Interviewer: The target is a DUF5615 domain-containing protein from Rhodobacterales: MKFLIDECLSIALVELAIEAGHVESAHVTRRGMQGWKDHQLMHAIIDDDWTLVTRNSDDFRPRSGSTSQTPCYLGQSLHAGLVCLNLPTGSGRDGQIQYFQTALKFIGNPGDLVNKVLEVDPSPENVEQVVLRIYDFPDDKV

The starting minibinder is: SRRPRLSEEQEQAIIDELYREANAELRARGRRPISREDFARRREEVVAEFRARNPALDGLLGPRDYVVAGDFIIIRLPRAGATRRPAQ

Predicted structure:
């Protein structure tokens, strides 16, 4: 897979993806995309078949439950997937590494997240666990 | 197996709890409930696929770590790097 690591995440996550066999993965700063608005980034994501990795999940997918926001993946009929690292506020590099490593274990190699969102959430009941949530998006195949 | 053995009764009680959780998730998303037969079949497919991709995790995951509600899947995994090396 081709993971694109969002600018608010550590560039160290690129190395994790490469070590897991996803050798074309990159950080937005290494692609000249730093400071791009979400719509510019979304255009490149779709055109180049990137799988975005972000911690600003509400900008890209609807929240669980109803929302009035217009997230960037809303209205995309085909995409290479979205990985949401839903880290607690203020989580640093080590937390980012732990969450993304857990996601990579699920994804495997070569992996496939076409028309899926993968959420990595904290487990309120066990600090030694994370909760992976995987679902189709769009969730209706009409 | 790497996990403690469960009685058939204990395992069935866990599966029944997970079935209710799956339908609660579907209801929260405005979806029709899944039948027990479809839940059991779909869950078995997801577990088999995940184990095939992640053989190293097989002994670490139990029945409660998989909730399958149609196209919505919840998997509870150990955090990578959560296990520390013992001090010498």
């Amino acid at each position: 897979m081709k993971f694109l690591i969002d600018e608010c995440l550590s560039i160290a996550l690129v190395e994790l993806a490469i070590e897991a066999g996803h050798v074309e993965s990159a950080h937005v700063t290494r692609r000249g995309m730093q400071g791009w608005k979400d719509h510019q980034l979304m255009h490149a994501i779709i055109d180049d078949d990137w799988t975005l990795v972000t911690r600003n999940s509400d900008d890209f997918r609807p929240r669980s439950g109803s929302t009035s926001q217009t997230p960037c993946y809303l209205g995309q009929s085909l995409h290479a997937g979205l990985v949401c690292l839903n880290l607690p506020t203020g989580s640093g590099r080590d937390g980012q590494i732990q969450y993304f490593q857990t996601a990579l274990k699920f994804i495997g190699n070569p992996g496939d997240l076409v028309n899926k969102v993968l959420e990595v959430d904290p487990s309120p009941e066990n600090v030694e666990q994370v909760v992976l949530r995987i679902y189709d998006f769009p969730d209706d195949k009409v | 197996s790497r996990r403690p053995r469960l009685s058939e009764e204990q395992e069935q009680a866990i599966i029944d709890e997970l079935y209710r959780e799956a339908n609660a998730e579907l209801r929260a998303r405005g979806r029709r409930p899944i039948s027990r037969e479809d839940f059991a079949r779909r869950r078995e497919e997801v577990v088999a696929e995940f184990r095939a991709r992640n053989p190293a995790l097989d002994g670490l995951l139990g029945p409660r770590d998989y909730v399958v509600a149609g196209d919505f899947i919840i998997i509870r995994l150990p955090r990578a790097g959560a296990t520390r090396r013992p001090a010498q």

Designer: Every structure and binding outcome here is predicted, not measured.

Interviewer: The first candidate is F72->I. The binder's F72, in its second strand, rests on target R133 and Y135. Is that favourable or unfavourable?

Designer: Strongly favourable, as predicted, and this becomes the current lead. I72 only grazes target I134 and Y135, while binder A80 gains contact with target Q98. Isoleucine's preference for strands may help, but the contacts alone don't explain so large a gain.

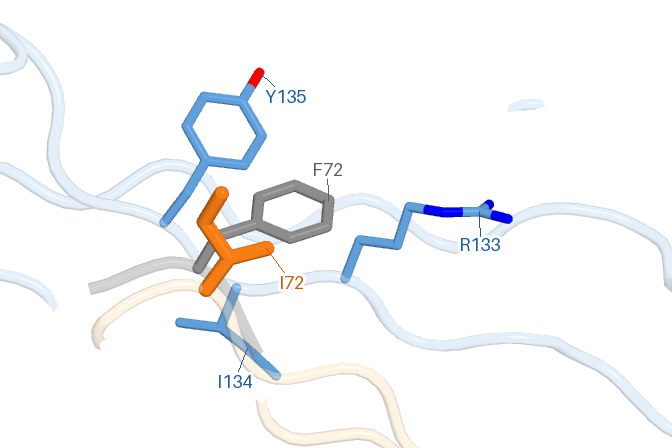
F72->I beside target R133, I134 and Y135, with the old side chain gray, the new one orange and target residues blue. Here and below, any dashes link polar atoms that lie close in one sampled model; the text counts only contacts that most of the models share.

Interviewer: Next come I74->W and R79->V. Binder I74 lies against target R133, and loop residue R79 hydrogen-bonds to target Q98, V127 and E128 while touching Q129 and V130. How does binding shift?

Designer: Sharply downward in the prediction, with no reliable pose. Valine cannot make arginine's side-chain hydrogen bonds, and tryptophan may crowd the strand. Either could be responsible.

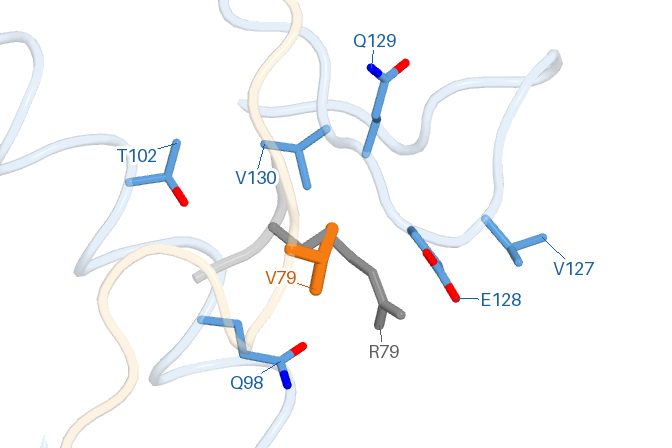
R79->V with target Q98, T102 and V127 through V130.

Interviewer: Binder R29, in the first helix, brushes target R133. Is R29->L likely to make the binder stickier?

Designer: No, it is predicted to be less sticky. L29 has no consistent target contact, though binder L57 picks up target K105. Leucine may lack the reach useful here.

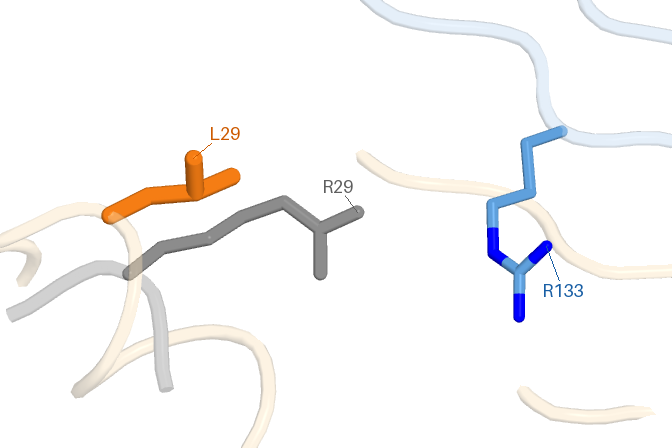
R29->L near target R133.

Interviewer: What are I73->S and R84->Y likely to do? Binder I73 meets target I134 through both backbone and side chain, and loop residue R84 grazes target E128.

Designer: Diminish predicted binding. S73 keeps the backbone hydrogen bond but loses the packing, Y84 finds no lasting partner, and binder L57 meets target K105. Lost hydrophobic contact is a plausible cause, though the changes aren't separated.

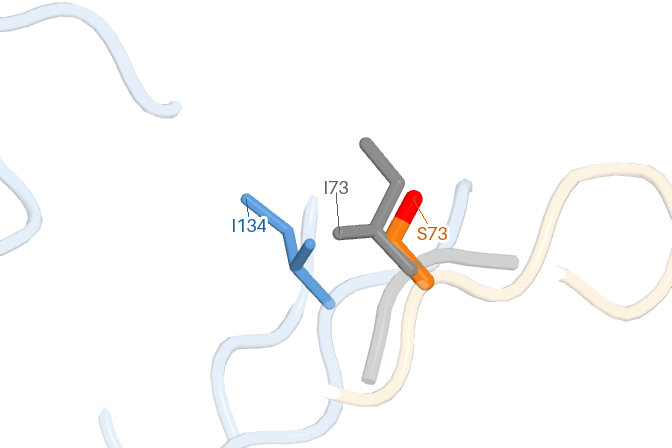
I73->S beside target I134.

Interviewer: Evaluate R53->M with D71->H. The binder's helical R53 hydrogen-bonds to the backbone of target F106 and I107, while its loop residue D71 sits near the like charges of target D136 and D139.

Designer: Computed affinity falls steeply, and no convincing pose emerges. Methionine cannot supply those hydrogen bonds, and histidine may disturb the loop before the strand.

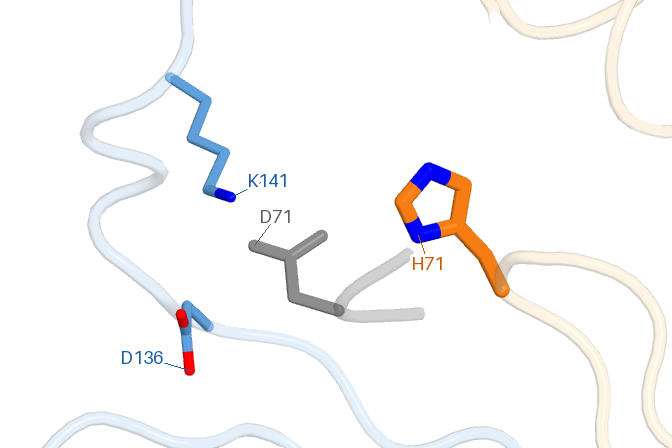
D71->H, overlaid on the earlier design's pose, with target D136 and K141.

Interviewer: Binder F50, in the second helix, leans on target F106. Is F50->Y favourable?

Designer: It looks neutral in the prediction, so the current lead stays. Y50 keeps that contact, and binder E25 now touches target R133. The shared aromatic ring probably does the same job.

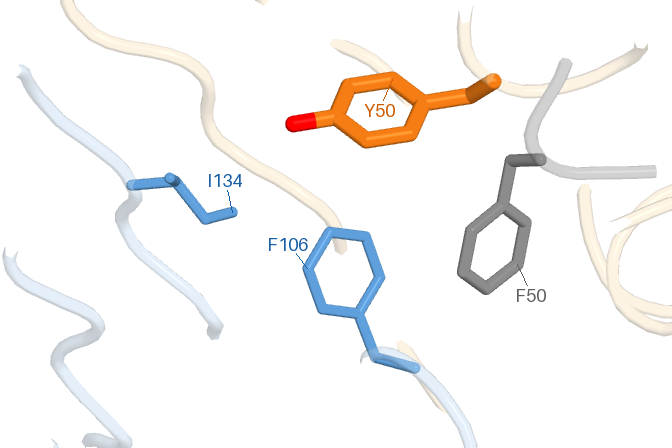
F50->Y with target F106 and I134.

Interviewer: How does binding shift with I73->L and L77->A? Binder I73 packs against target I134, and L77, further along the strand, against target T102 and L132.

Designer: Predicted binding shifts upward, making this the current lead. L73 still covers I134. A77 gives up T102 but keeps L132 and its backbone bond to target V130. Binder E25 and L57 gain contact with target R133 and K105, respectively. The strand may seat better, though neither change can be credited alone.

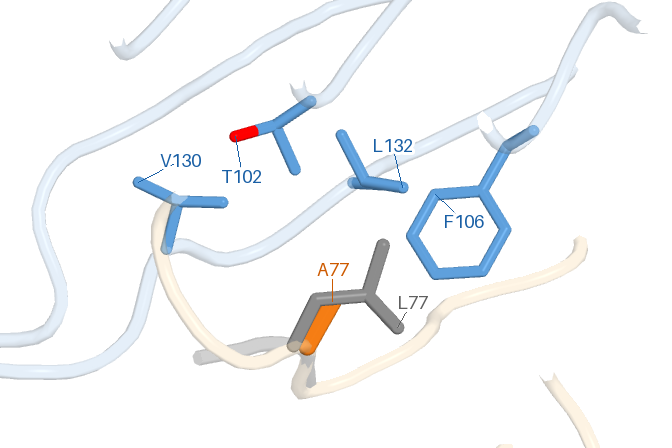
L77->A with target T102, F106, V130 and L132.

Interviewer: Do Y66->I and I75->V make it stickier? Binder Y66, in the first strand, has no regular target contact, while I75 touches target F106 and L132.

Designer: Yes, it is predicted to be stickier, and both join the current lead. V75 keeps its packing and backbone bond with L132, and binder L73 now reaches F106, though the E25 and L57 contacts just gained disappear. The smaller valine may make room for L73, or I66, still without a target partner, may help the fold.

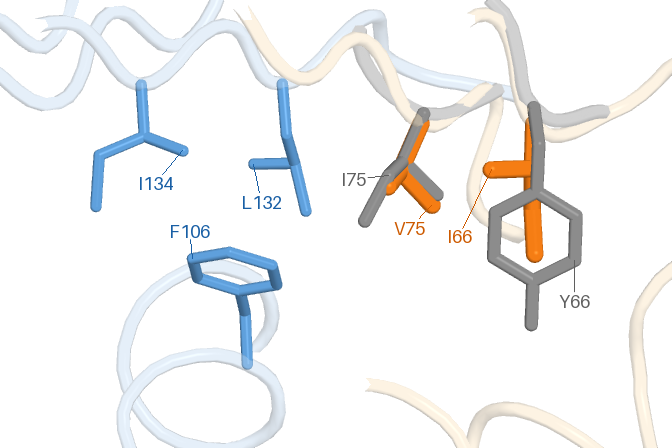
I75->V and Y66->I, with target F106, L132 and I134.

Interviewer: What might F50->I and I74->F do? Binder F50 contacts target F106, and I74 contacts target R133.

Designer: Greatly diminish modelled binding. Both keep their partners, and binder N54 and I72 gain contacts. However, the salt bridges from binder E25 to target R133 and binder R79 to target E128 vanish, as does binder R29's packing on target Y135. The altered shapes may shift the whole interface.

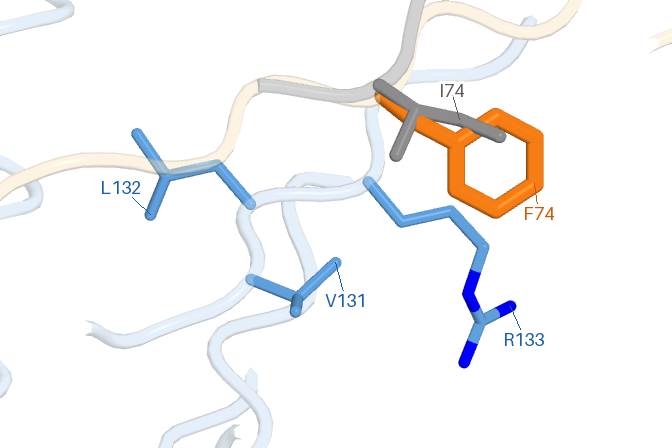
I74->F with target V131, L132 and R133.

Interviewer: Evaluate R31->M. This binder loop arginine forms a salt bridge with target D139.

Designer: There is no discernible effect on predicted affinity, and R31 stays. M31 merely skims D139, so the bridge appears dispensable, perhaps because water competes for both charges.

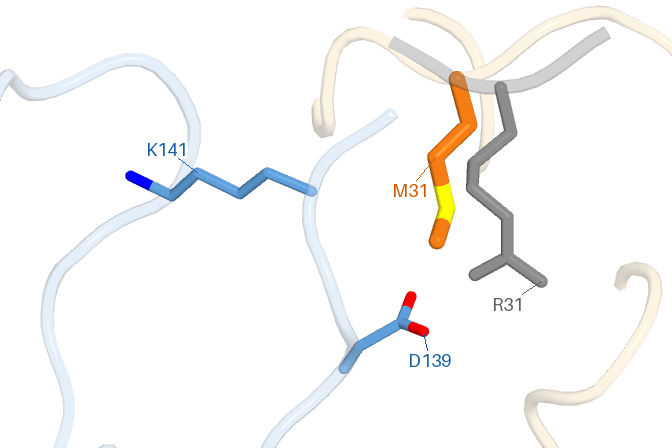
R31->M with target D139 and K141.

Interviewer: Binder L73 packs against target F106 and I134. Is L73->W favourable or unfavourable?

Designer: Strongly unfavourable, by the prediction. W73 holds onto I134 but loses F106, which binder N54 now touches, and binder R29 leaves target Y135. Tryptophan is probably too bulky to fit as leucine does.

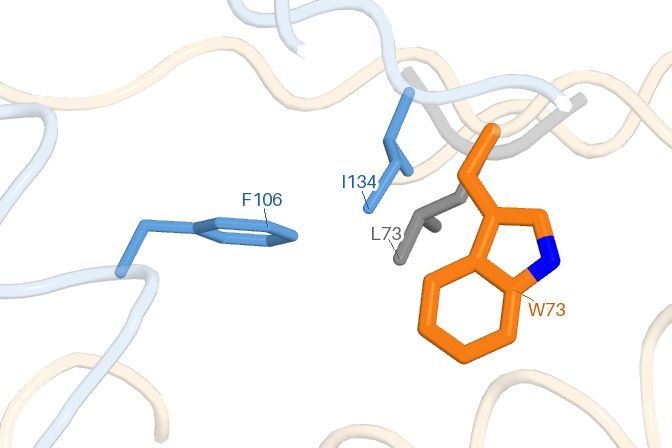
L73->W with target F106 and I134.

Interviewer: Binder A77's steady link is now its backbone bond to target V130. Does A77->L shift binding?

Designer: Not in the prediction, so alanine remains. L77 reaches target T102, F106 and L132, but binder L73 loses F106 and V75 trades L132 for F106. Binder E25 and L57 also touch target R133 and K105. Packing seems mostly redistributed, which hints that I73->L drove the earlier paired gain.

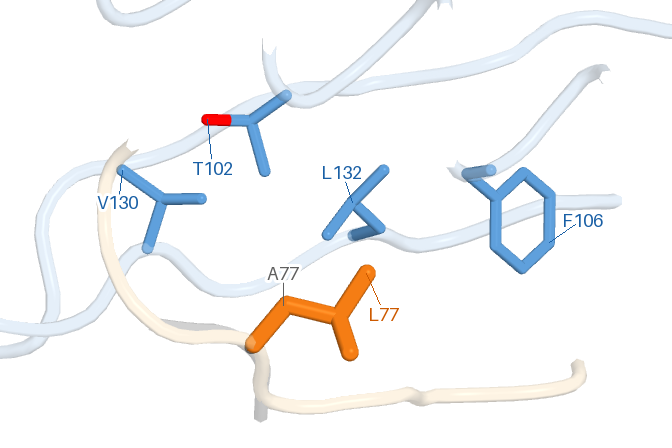
A77->L with target T102, F106, V130 and L132.

Interviewer: Binder D71 still sits near acidic target D136 and D139. Would D71->F make it stickier?

Designer: No, it is predicted to be far less sticky, with no dependable pose. Removing a like charge sounds helpful, but aspartate may shape the turn into the strand, or a ring may not fit. Both ideas are consistent with the histidine candidate.

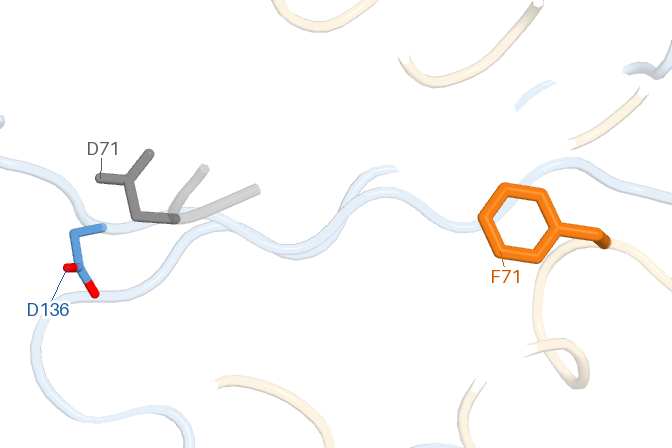
D71->F, overlaid on the earlier design's pose, with target D136.

Interviewer: What are L73->H and I74->V likely to do? Binder L73 touches target F106 and I134, and I74 touches target R133.

Designer: Sharply diminish expected binding. H73 keeps I134 but loses F106, and V74 keeps R133. Binder V75 gains F106, and D71 engages target D136. A polar ring in a hydrophobic spot is the likelier culprit, though valine may contribute.

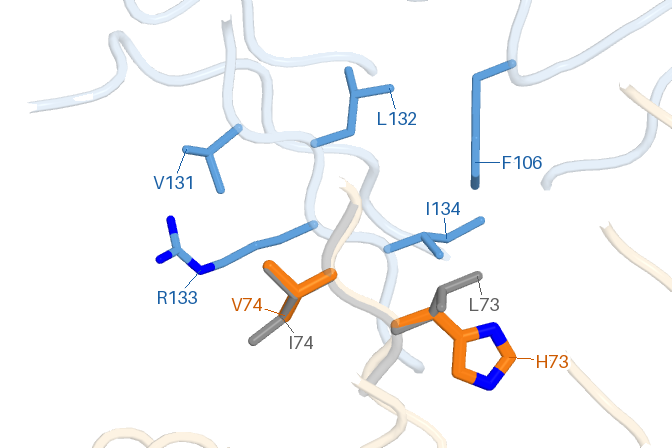
L73->H and I74->V with target F106 and V131 through I134.

Interviewer: Evaluate V75->P with A80->V. Binder V75 pairs its backbone with target L132. Loop residue A80 nestles against target Q98 and Q101, its backbone hydrogen-bonding to target T102.

Designer: Predicted affinity drops heavily, leaving no trustworthy pose. Proline lacks the amide hydrogen that strand pairing needs, and valine may crowd the target helix.

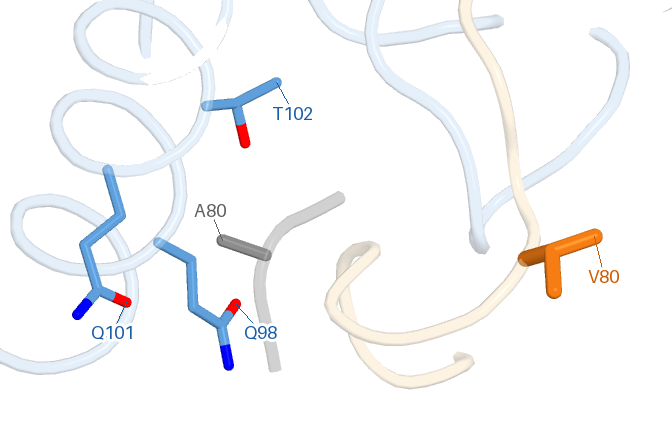
A80->V, overlaid on the earlier design's pose, with target Q98, Q101 and T102.

Interviewer: Are L57->E and A80->Q favourable? Binder L57, in the third helix, rests on target F106, and A80 sits against target Q98, Q101 and T102.

Designer: Strongly unfavourable, as modelled. E57 exchanges F106 for a salt bridge with target K105. Q80 keeps Q101 and T102 but loses Q98, and binder R79 loses its bridge to target E128. Lost hydrophobic cover, a displaced loop or both may outweigh the new charge pair.

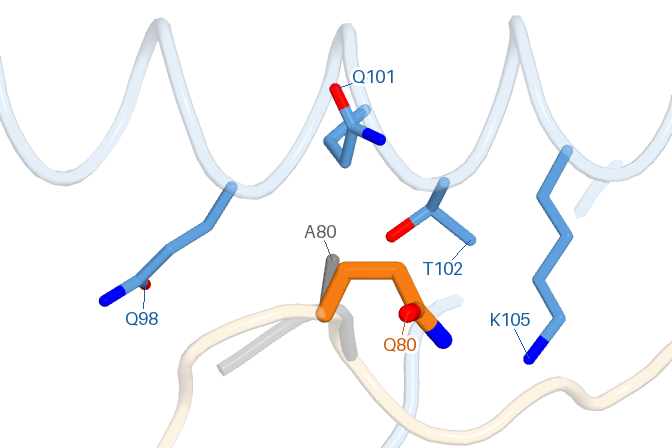
A80->Q with target Q98, Q101, T102 and K105.

Interviewer: Which design comes out best overall?

Designer: The one carrying Y66->I, F72->I, I73->L, I75->V and L77->A, predicted to bind far better than the start: SRRPRLSEEQEQAIIDELYREANAELRARGRRPISREDFARRREEVVAEFRARNPALDGLLGPRDIVVAGDILIVRAPRAGATRRPAQ

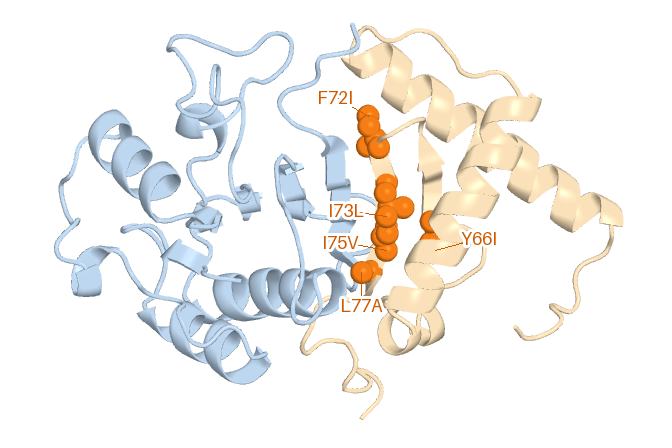
The final complex, with the target pale blue, the binder pale orange and side chains that differ from the start as orange spheres.

Interviewer: What does this target want from a binder?

Designer: The predictions favor a strand whose backbone at binder positions 73, 75 and 77 pairs with target I134, L132 and V130. Its side chains do best when aliphatic and modest in size: isoleucine at 72 and 74, leucine at 73, valine at 75, and alanine or leucine at 77. Target F106 is covered by binder L73, L57 and an aromatic ring at 50.

Beyond the strand, the favored designs keep binder R79 reaching target Q98 and E128, a small A80 against the target helix, R29 beside target Y135, and D71 despite its acidic neighbours. Binder R31's salt bridge looks optional.

The predictions argue against tryptophan at 73, phenylalanine at 71 and leucine at 29. Evidence from paired changes, which is less certain, also discourages polar residues at 73, rings at 74, proline in the strand, methionine at 53, a charge at 57 and extra bulk at 80.